The target was an addiction module toxin of the HicA family, from Burkholderiaceae.

Target sequence: MSKHFSSDKDMHAAIASLVRDGWTHQTKGRGKHPKVIAPNGRAMSYPLTPSDWRAVRNLRRDAARLAALPRGKSRQG

Starting nanobody, numbered sequentially rather than by an antibody scheme: QLQLVESGGGLVQPGGSLRLSCEASGFEYRIGSMGWYRQAPGKQRELVAFILNSGFTTYADSVKGRFTISRDNAKNTVYLQMNSLRPEDTAIYYCATYAQPIGPGAPVREYWGKGTPVTVSS

This is the structural model for those sequences.
């Protein structure tokens, strides 16, 4: 029943944290990578099975940078 | 309705310090990431600092090493400690958050405060 974001425990936790922050998880289609979509509408892909422990750290840093960017269309609520 | 209320702005001499606070208040909202933006007269609003619920942060290059963003999730409050202030930091500082009403199907929305002015002047 719970959503599975990654087989890697640390990557799963990182994605789950973003979803709790209001990000949208988009499962991949055939030949595509899974994505998370920030509340500002900007998206980033992440490795379903990261090959390197640094991938999770890099994801968290990049997520903060991505979420801080201005929205490209509607800005004020 | 969710409201963001900034405080802590004012007039300060170059080299001085200020601490801004922003409290998000509203019935039954999940407060997500929070950030500070600023707008000087005649300029576009720009990022100053942004913080995820996880505590991860990002800063504009112009403020790195001088400004520190932090948050207190129990109070739904974000802070901006501004040290070594310069005249070019003069702007209206706005708090912003992504927040979601608690409930099925409710969308995440972007909320902004009214701003708090900061003037750095000799």
């Amino acid at each position: 029943m719970s959503k599975h974001f990654s087989s890697d425990k640390d990557m799963h936790a990182a994605i789950a944290s973003l979803v709790r922050d209001g990000w949208t998880h988009q499962t991949k289609g055939r030949g595509k990578h899974p994505k998370v979509i920030a509340p500002n509408g900007r998206a980033m892909s992440y490795p379903l099975t990261p090959s390197d422990w640094r991938a999770v750290r890099n994801l968290r840093r990049d997520a903060a940078r991505l979420a801080a960017l201005p929205r490209g269309k509607s800005r004020q609520g | 309705q969710l409201q963001l209320v900034e405080s802590g702005g004012g007039l300060v001499q170059p080299g001085g310090s200020l601490r801004l606070s922003c409290e998000a208040s509203g019935f039954e909202y999940r407060i997500g990431s929070m950030g500070w933006y600023r707008q000087a007269p005649g300029k576009q609003r720009e990022l100053v600092a942004f913080i995820l619920n996880s505590g991860f942060t990002t800063y504009a290059d112009s403020v790195k090493g001088r400004f520190t963003i932090s948050r207190d999730n129990a109070k739904n409050t974000v802070y901006l400690q501004m040290n070594s202030l310069r005249p070019e930091d003069t702007a209206i500082y706005y708090c912003a958050t992504y927040a979601q009403p608690i409930g099925p199907g409710a969308p995440v929305r972007e909320y902004w405060g009214k701003g708090t002015p900061v003037t750095v002047s000799s």

All structures and changes in binding were computed predictions, and none was confirmed experimentally.

## Design 1

The CDR3 mutations V108→P + E110→R were predicted to be highly beneficial. E110 had only grazed target R71, whereas R110 lay against target P70 and hydrogen-bonded to the A68 backbone, whose carbonyl suits a donor such as arginine. P108 kept valine's contact with target P39, lost G22 and formed a backbone hydrogen bond to R71. The pose also shifted, bringing binder F56 onto target A14 and L18. Neither mutation could be credited alone, and both entered the template, the running best on which subsequent designs were built.

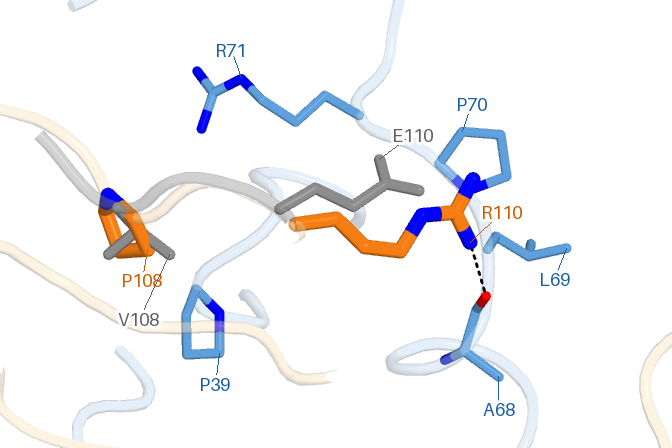
V108→P + E110→R near target P39 and A68 to R71, with the old binder laid onto the new pose, old side chains gray, new ones orange and target residues blue. Only one of the repeated predictions is pictured each time, with dashes for its possible hydrogen bonds; a bond that most other predictions lack is treated as absent in the text.

## Design 2

F56→N + R110→E made the modelled interaction much weaker, and no reliable pose emerged. In CDR2, F56 had covered target A14, L18 and R60, while R110 had held the end of a target helix at A68. Both contacts plausibly suffered.

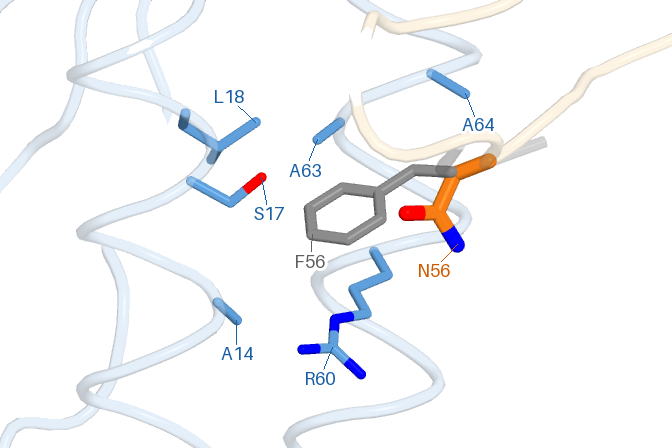
F56→N beside target A14, L18 and R60.

## Design 3

T57→Y, in CDR2, was predicted to be beneficial and joined the template. Threonine and tyrosine alike only brushed target R60, R61 and A64, so the contacts did not explain the gain.

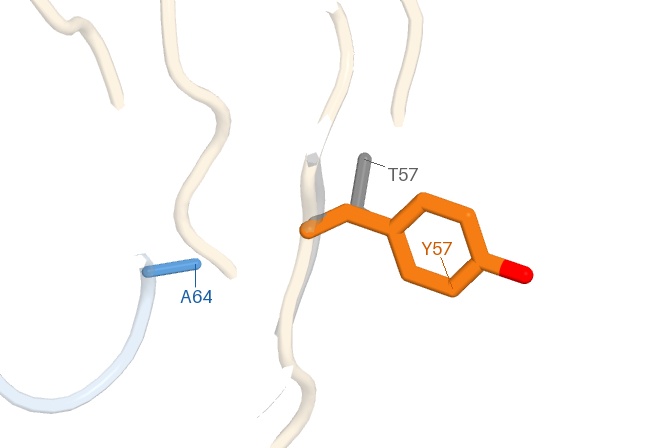
T57→Y beside target A64.

## Design 4

With S33→R + R110→H, the prediction was strongly deleterious. The complex could not be modelled with confidence. Histidine may have been too short to reach the target A68 backbone, or arginine too bulky for a CDR1 site where serine had made no steady target contact.

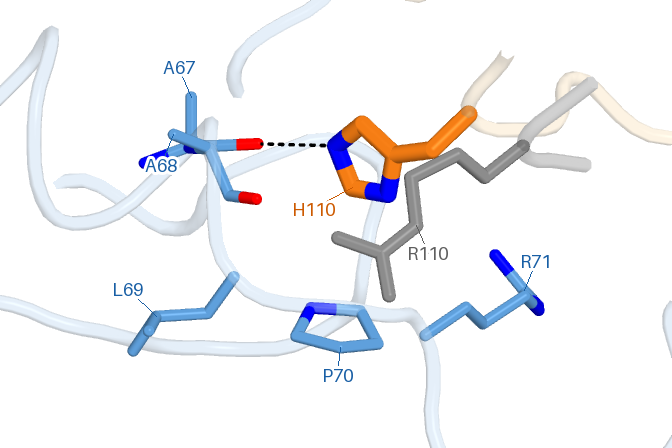
R110→H near target A67 to R71.

## Design 5

L52→I was predicted to be neutral and was not retained. The CDR2 leucine had rested on target A63 and A64; isoleucine only skimmed L18, D21, A64 and A67. A new hydrogen bond from binder S54 to target D21 may have offset the looser fit.

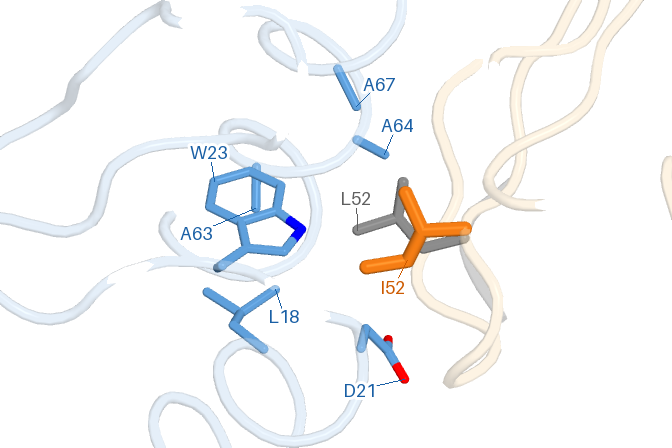
L52→I among target L18, D21, A63, A64 and A67.

## Design 6

The modelled interaction became weaker with R110→Y. Tyrosine still lay against target P70 and bonded to the backbone of A67 and L69 instead of A68. However, binder Y98 and P108 lost their hydrogen bonds to target R71, and Y98 replaced P108 against target P39, suggesting that the ring unsettled its CDR3 neighbours.

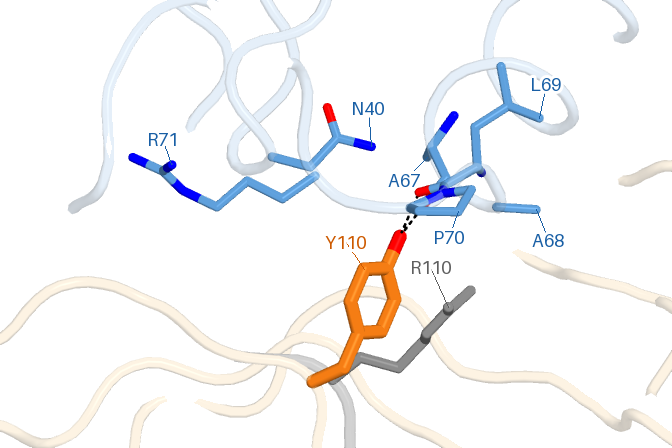
R110→Y near target N40 and A67 to R71.

## Design 7

L52→N + P108→M was predicted to be severely deleterious, leaving no dependable pose. A polar amide probably suited the methyl groups of target A63 and A64 less well than leucine had, while methionine removed proline's rigidity beside target P39. Either could have been responsible.

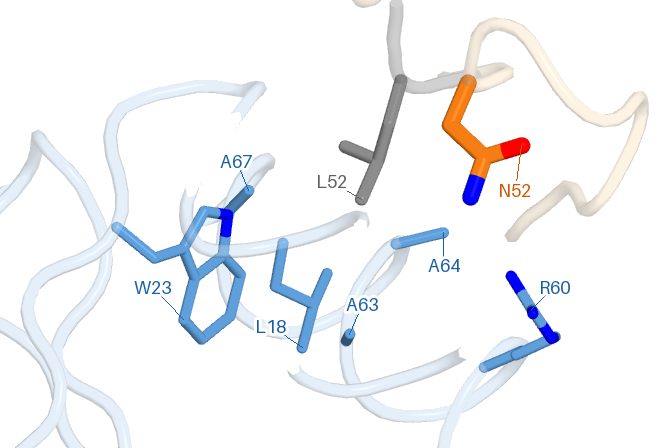
L52→N among target L18, W23, A63 and A64.

## Design 8

F50→V + Y57→W greatly weakened the modelled interaction. In CDR2, F50 had covered target A67 and A68, whereas valine met A64 and A68; W57, like tyrosine, stayed peripheral. Binder R110 gained backbone hydrogen bonds but left target P70. The shallow alanine surface may need a large side chain, although the valine was not tested alone.

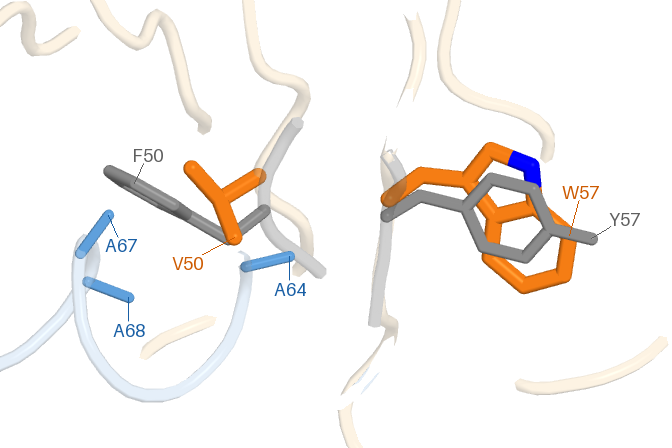
F50→V + Y57→W beside target A64, A67 and A68.

## Design 9

A strongly deleterious effect was predicted for F56→Y + Y98→F. Y56 gained a hydrogen bond to target R60 but lost contact with A14. In CDR3, F98 kept target N40 and added P39 but, lacking a hydroxyl, lost the bonds to the L69 and R71 backbone. This design alone could not apportion the loss.

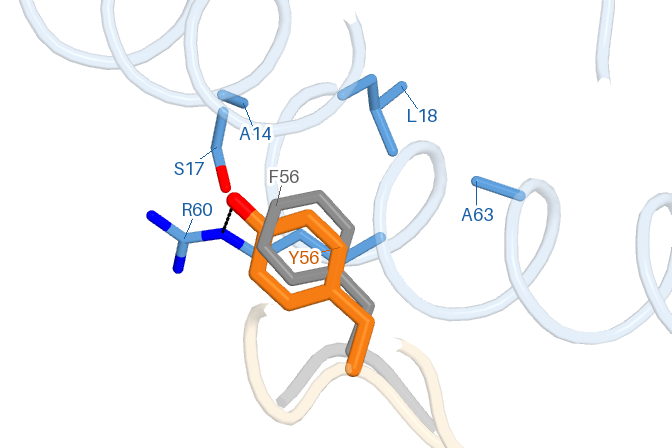
F56→Y beside target A14, L18 and R60.

## Design 10

After Y98→P + R110→Y, the modelled interaction was far weaker. Proline gave up the contacts with target N40, L69 and R71 and scarcely reached A67. Y110 bonded to the target backbone from A67 to L69 but did not pack against P70. Lost packing and a distorted CDR3 were both plausible causes.

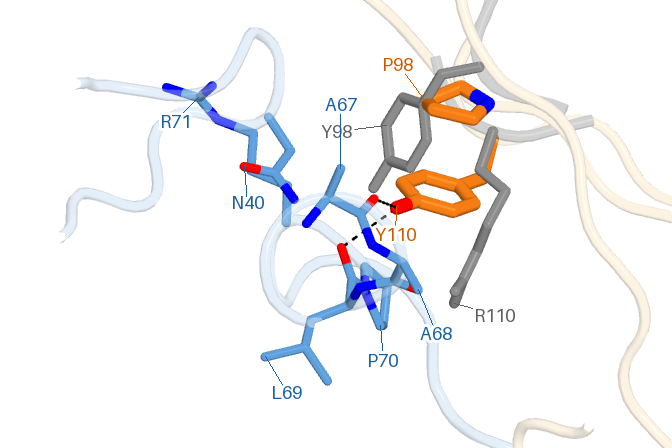
Y98→P + R110→Y near target N40 and A67 to R71.

## Design 11

On its own, Y98→F was predicted to be neutral, and the template kept tyrosine. The ring stayed on target N40 without the bonds to L69 and R71, while binder R110 picked up the L69 backbone. The hydroxyl thus appeared dispensable, pointing to F56→Y, alone or in combination, as the liability in design 9.

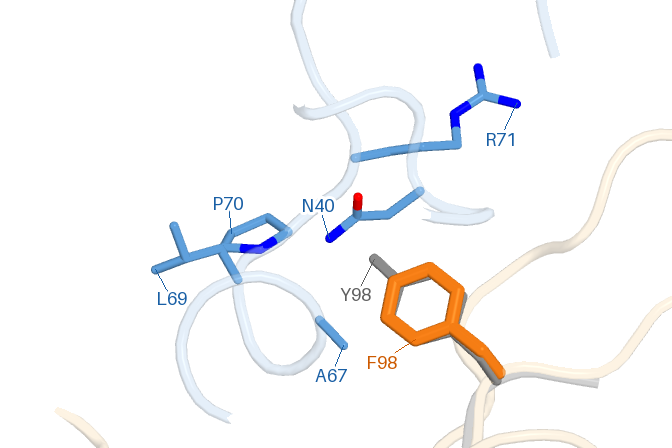
Y98→F near target N40, L69 and R71.

## Design 12

S33→Y + T58→W was computed to be highly deleterious, and the binder could not be placed reliably. T58, in CDR2, had fitted against target A64 and R65, where tryptophan may have lacked room. Crowding from tyrosine at the previously non-contacting position 33 was also possible.

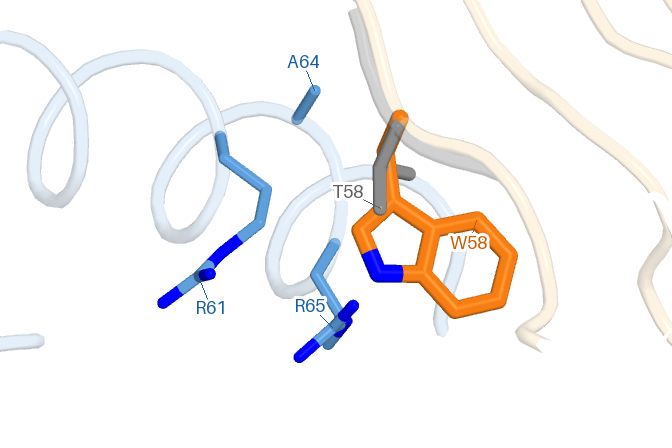
T58→W near target R61, A64 and R65, with the variant laid onto the earlier pose.

## Design 13

S33→G + N53→R made the modelled interaction stronger, and both mutations passed into the template. Position 33 still made no steady target contact, and R53 in CDR2, like asparagine, only grazed target D21. Attraction to that acidic residue or altered loop flexibility may have helped, but the contacts showed no cause.

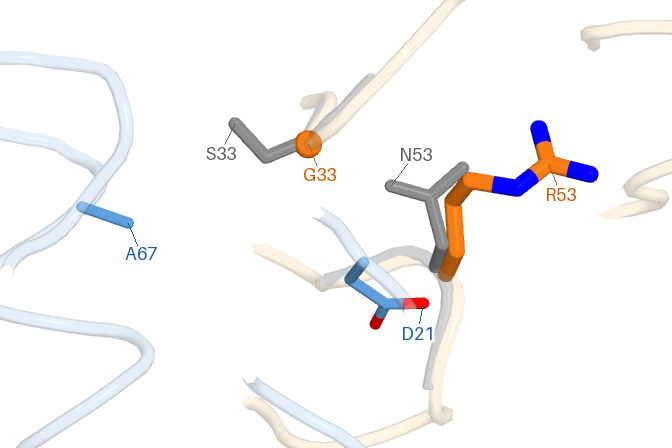
S33→G + N53→R with target D21 and A67.

## Design 14

The prediction for F56→D + R110→Y was neutral, so the template stood. D56 kept only target R60, while Y110 moved onto P39 and N40 and bonded to the A67 backbone. The pose shifted, and binder Y98 gained packing and a hydrogen bond with target W23. This rearrangement may have compensated for the lost nonpolar contacts at position 56.

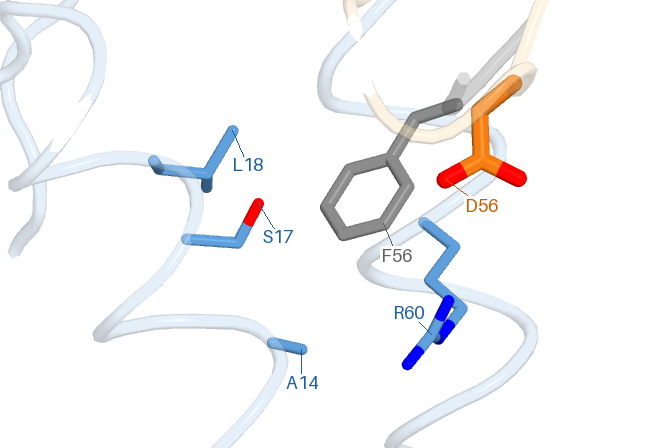
F56→D beside target A14, S17, L18 and R60.

## Design 15

Y57→T + T58→D sharply weakened the modelled interaction and yielded no trustworthy pose. The first mutation undid the gain of design 3. The second put a charge where threonine had met target A64 and R65, perhaps at a desolvation cost that the arginine could not repay.

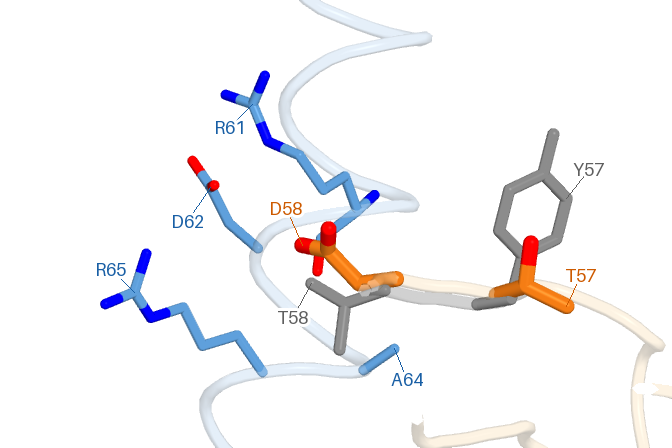
Y57→T + T58→D near target R61, D62, A64 and R65, with the variant laid onto the earlier pose.

## Design 16

F50→L + Y98→F was predicted to be very deleterious. Leucine still touched target A67 and A68, but F98 left N40 for those same alanines, and binder R110 lost target P70. Since Y98→F had been neutral in an earlier template, the smaller residue at position 50 probably contributed, perhaps by letting CDR3 slip.

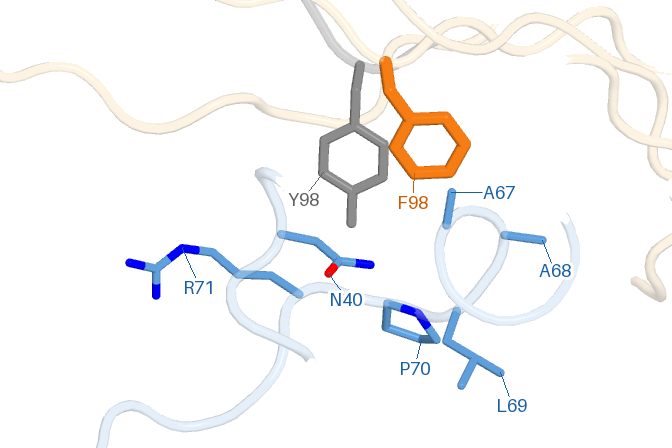
Y98→F near target N40 and A67 to R71.

## Design 17

A much weaker modelled interaction followed L52→F + F56→V, with no confidently placed complex. Both sites stayed hydrophobic, so shape probably mattered: phenylalanine may have crowded target A63 and A64, and valine may have fallen short of A14 and L18.

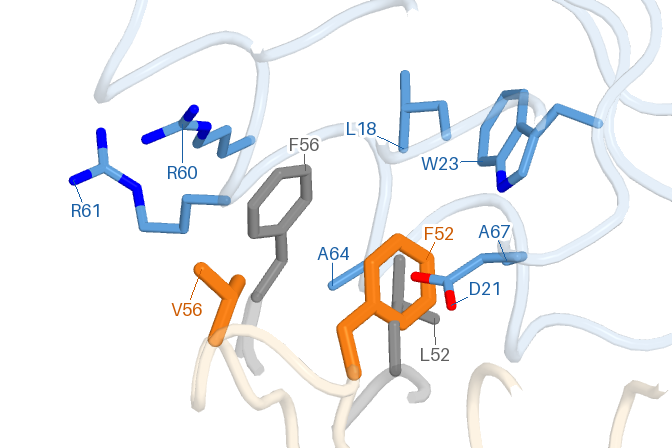
L52→F + F56→V among target L18, W23, R60 and A64.

## Design 18

F56→D + Y57→T was predicted to be deleterious. D56 formed a salt bridge with target R60 but abandoned A14 and L18, while T57 only brushed A64. Binder S54 and Y98 also lost hydrogen bonds. The charge pair apparently could not cover these losses together with the reversal at position 57.

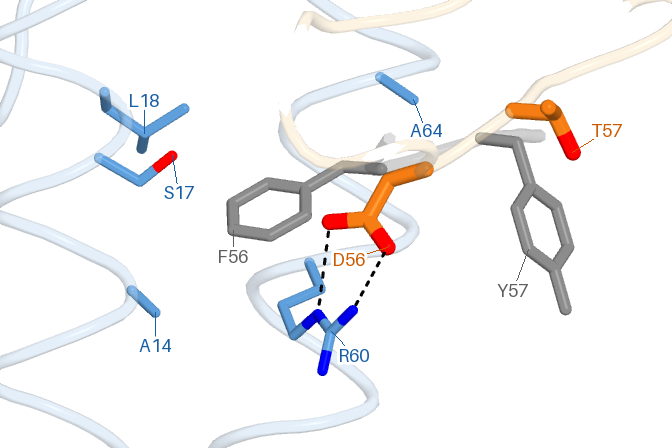
F56→D + Y57→T beside target A14, L18, R60 and A64.

## Design 19

Repeated on the newer template, F56→N + R110→E again made the modelled interaction far weaker. This time a pose was obtained: N56 retained only target R60, and E110 hardly reached R71. Hydrogen bonds from binder S54 to target D21, and from binder Y98 to target L69 and R71, also disappeared, suggesting that both CDR2 and CDR3 had loosened.

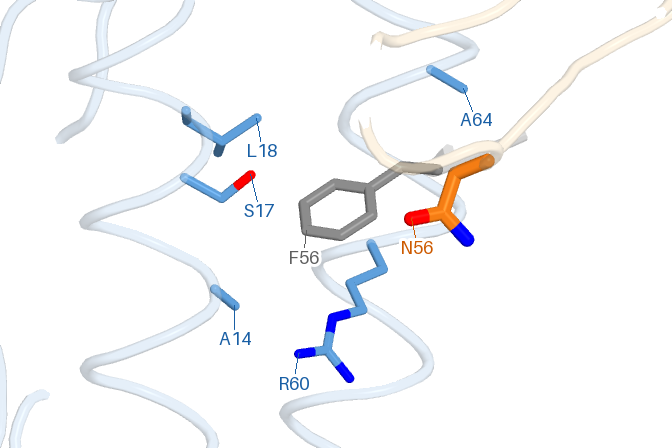
F56→N beside target A14, L18, R60 and A64.

## Preferences of the target

Design 13 was the best overall, carrying S33→G + N53→R + T57→Y + V108→P + E110→R. Its interface was modelled confidently, and its predicted binding was far stronger than that of the starting nanobody.

Final sequence: QLQLVESGGGLVQPGGSLRLSCEASGFEYRIGGMGWYRQAPGKQRELVAFILRSGFYTYADSVKGRFTISRDNAKNTVYLQMNSLRPEDTAIYYCATYAQPIGPGAPPRRYWGKGTPVTVSS

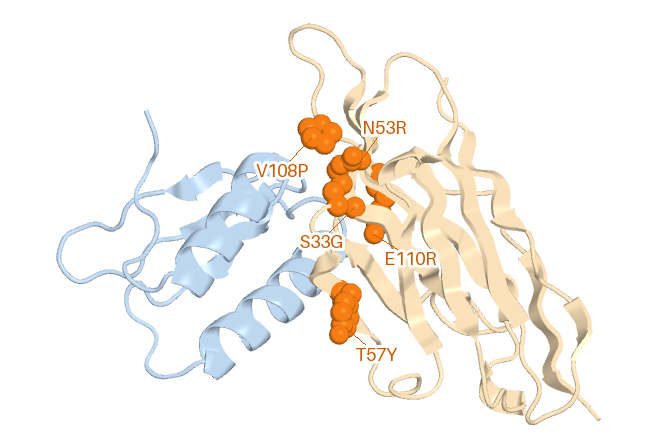
The final complex, with the target pale blue, the binder pale orange and side chains that differ from the start as orange spheres.

The predictions favoured close, largely nonpolar packing on the target's alanine-rich helix: binder F50 on A67 and A68, L52 on A63 and A64, and a compact T58 on A64 and R65. From the framework, L47 touched target A68 and Y37 bonded to its backbone. Binder F56 extended the packing to target A14 and L18, while the S54 backbone bonded to target D21.

In CDR3, they favoured an aromatic ring at 98 against target N40, with the hydroxyl optional, and proline at 108 against P39 together with arginine at 110, which reached both the A68 backbone and P70. Binder Y57 and the pair G33 and R53 were also preferred, without clear contacts to explain why.

The predictions disfavoured smaller residues at 50, polar or aromatic ones at 52, bulky or acidic ones at 58, large ones at 33 and proline at 98, although all of this evidence came from paired mutations. Replacing F56 or R110 was tolerated only when aspartate and tyrosine were introduced together and the pose shifted, and even then it brought no predicted gain.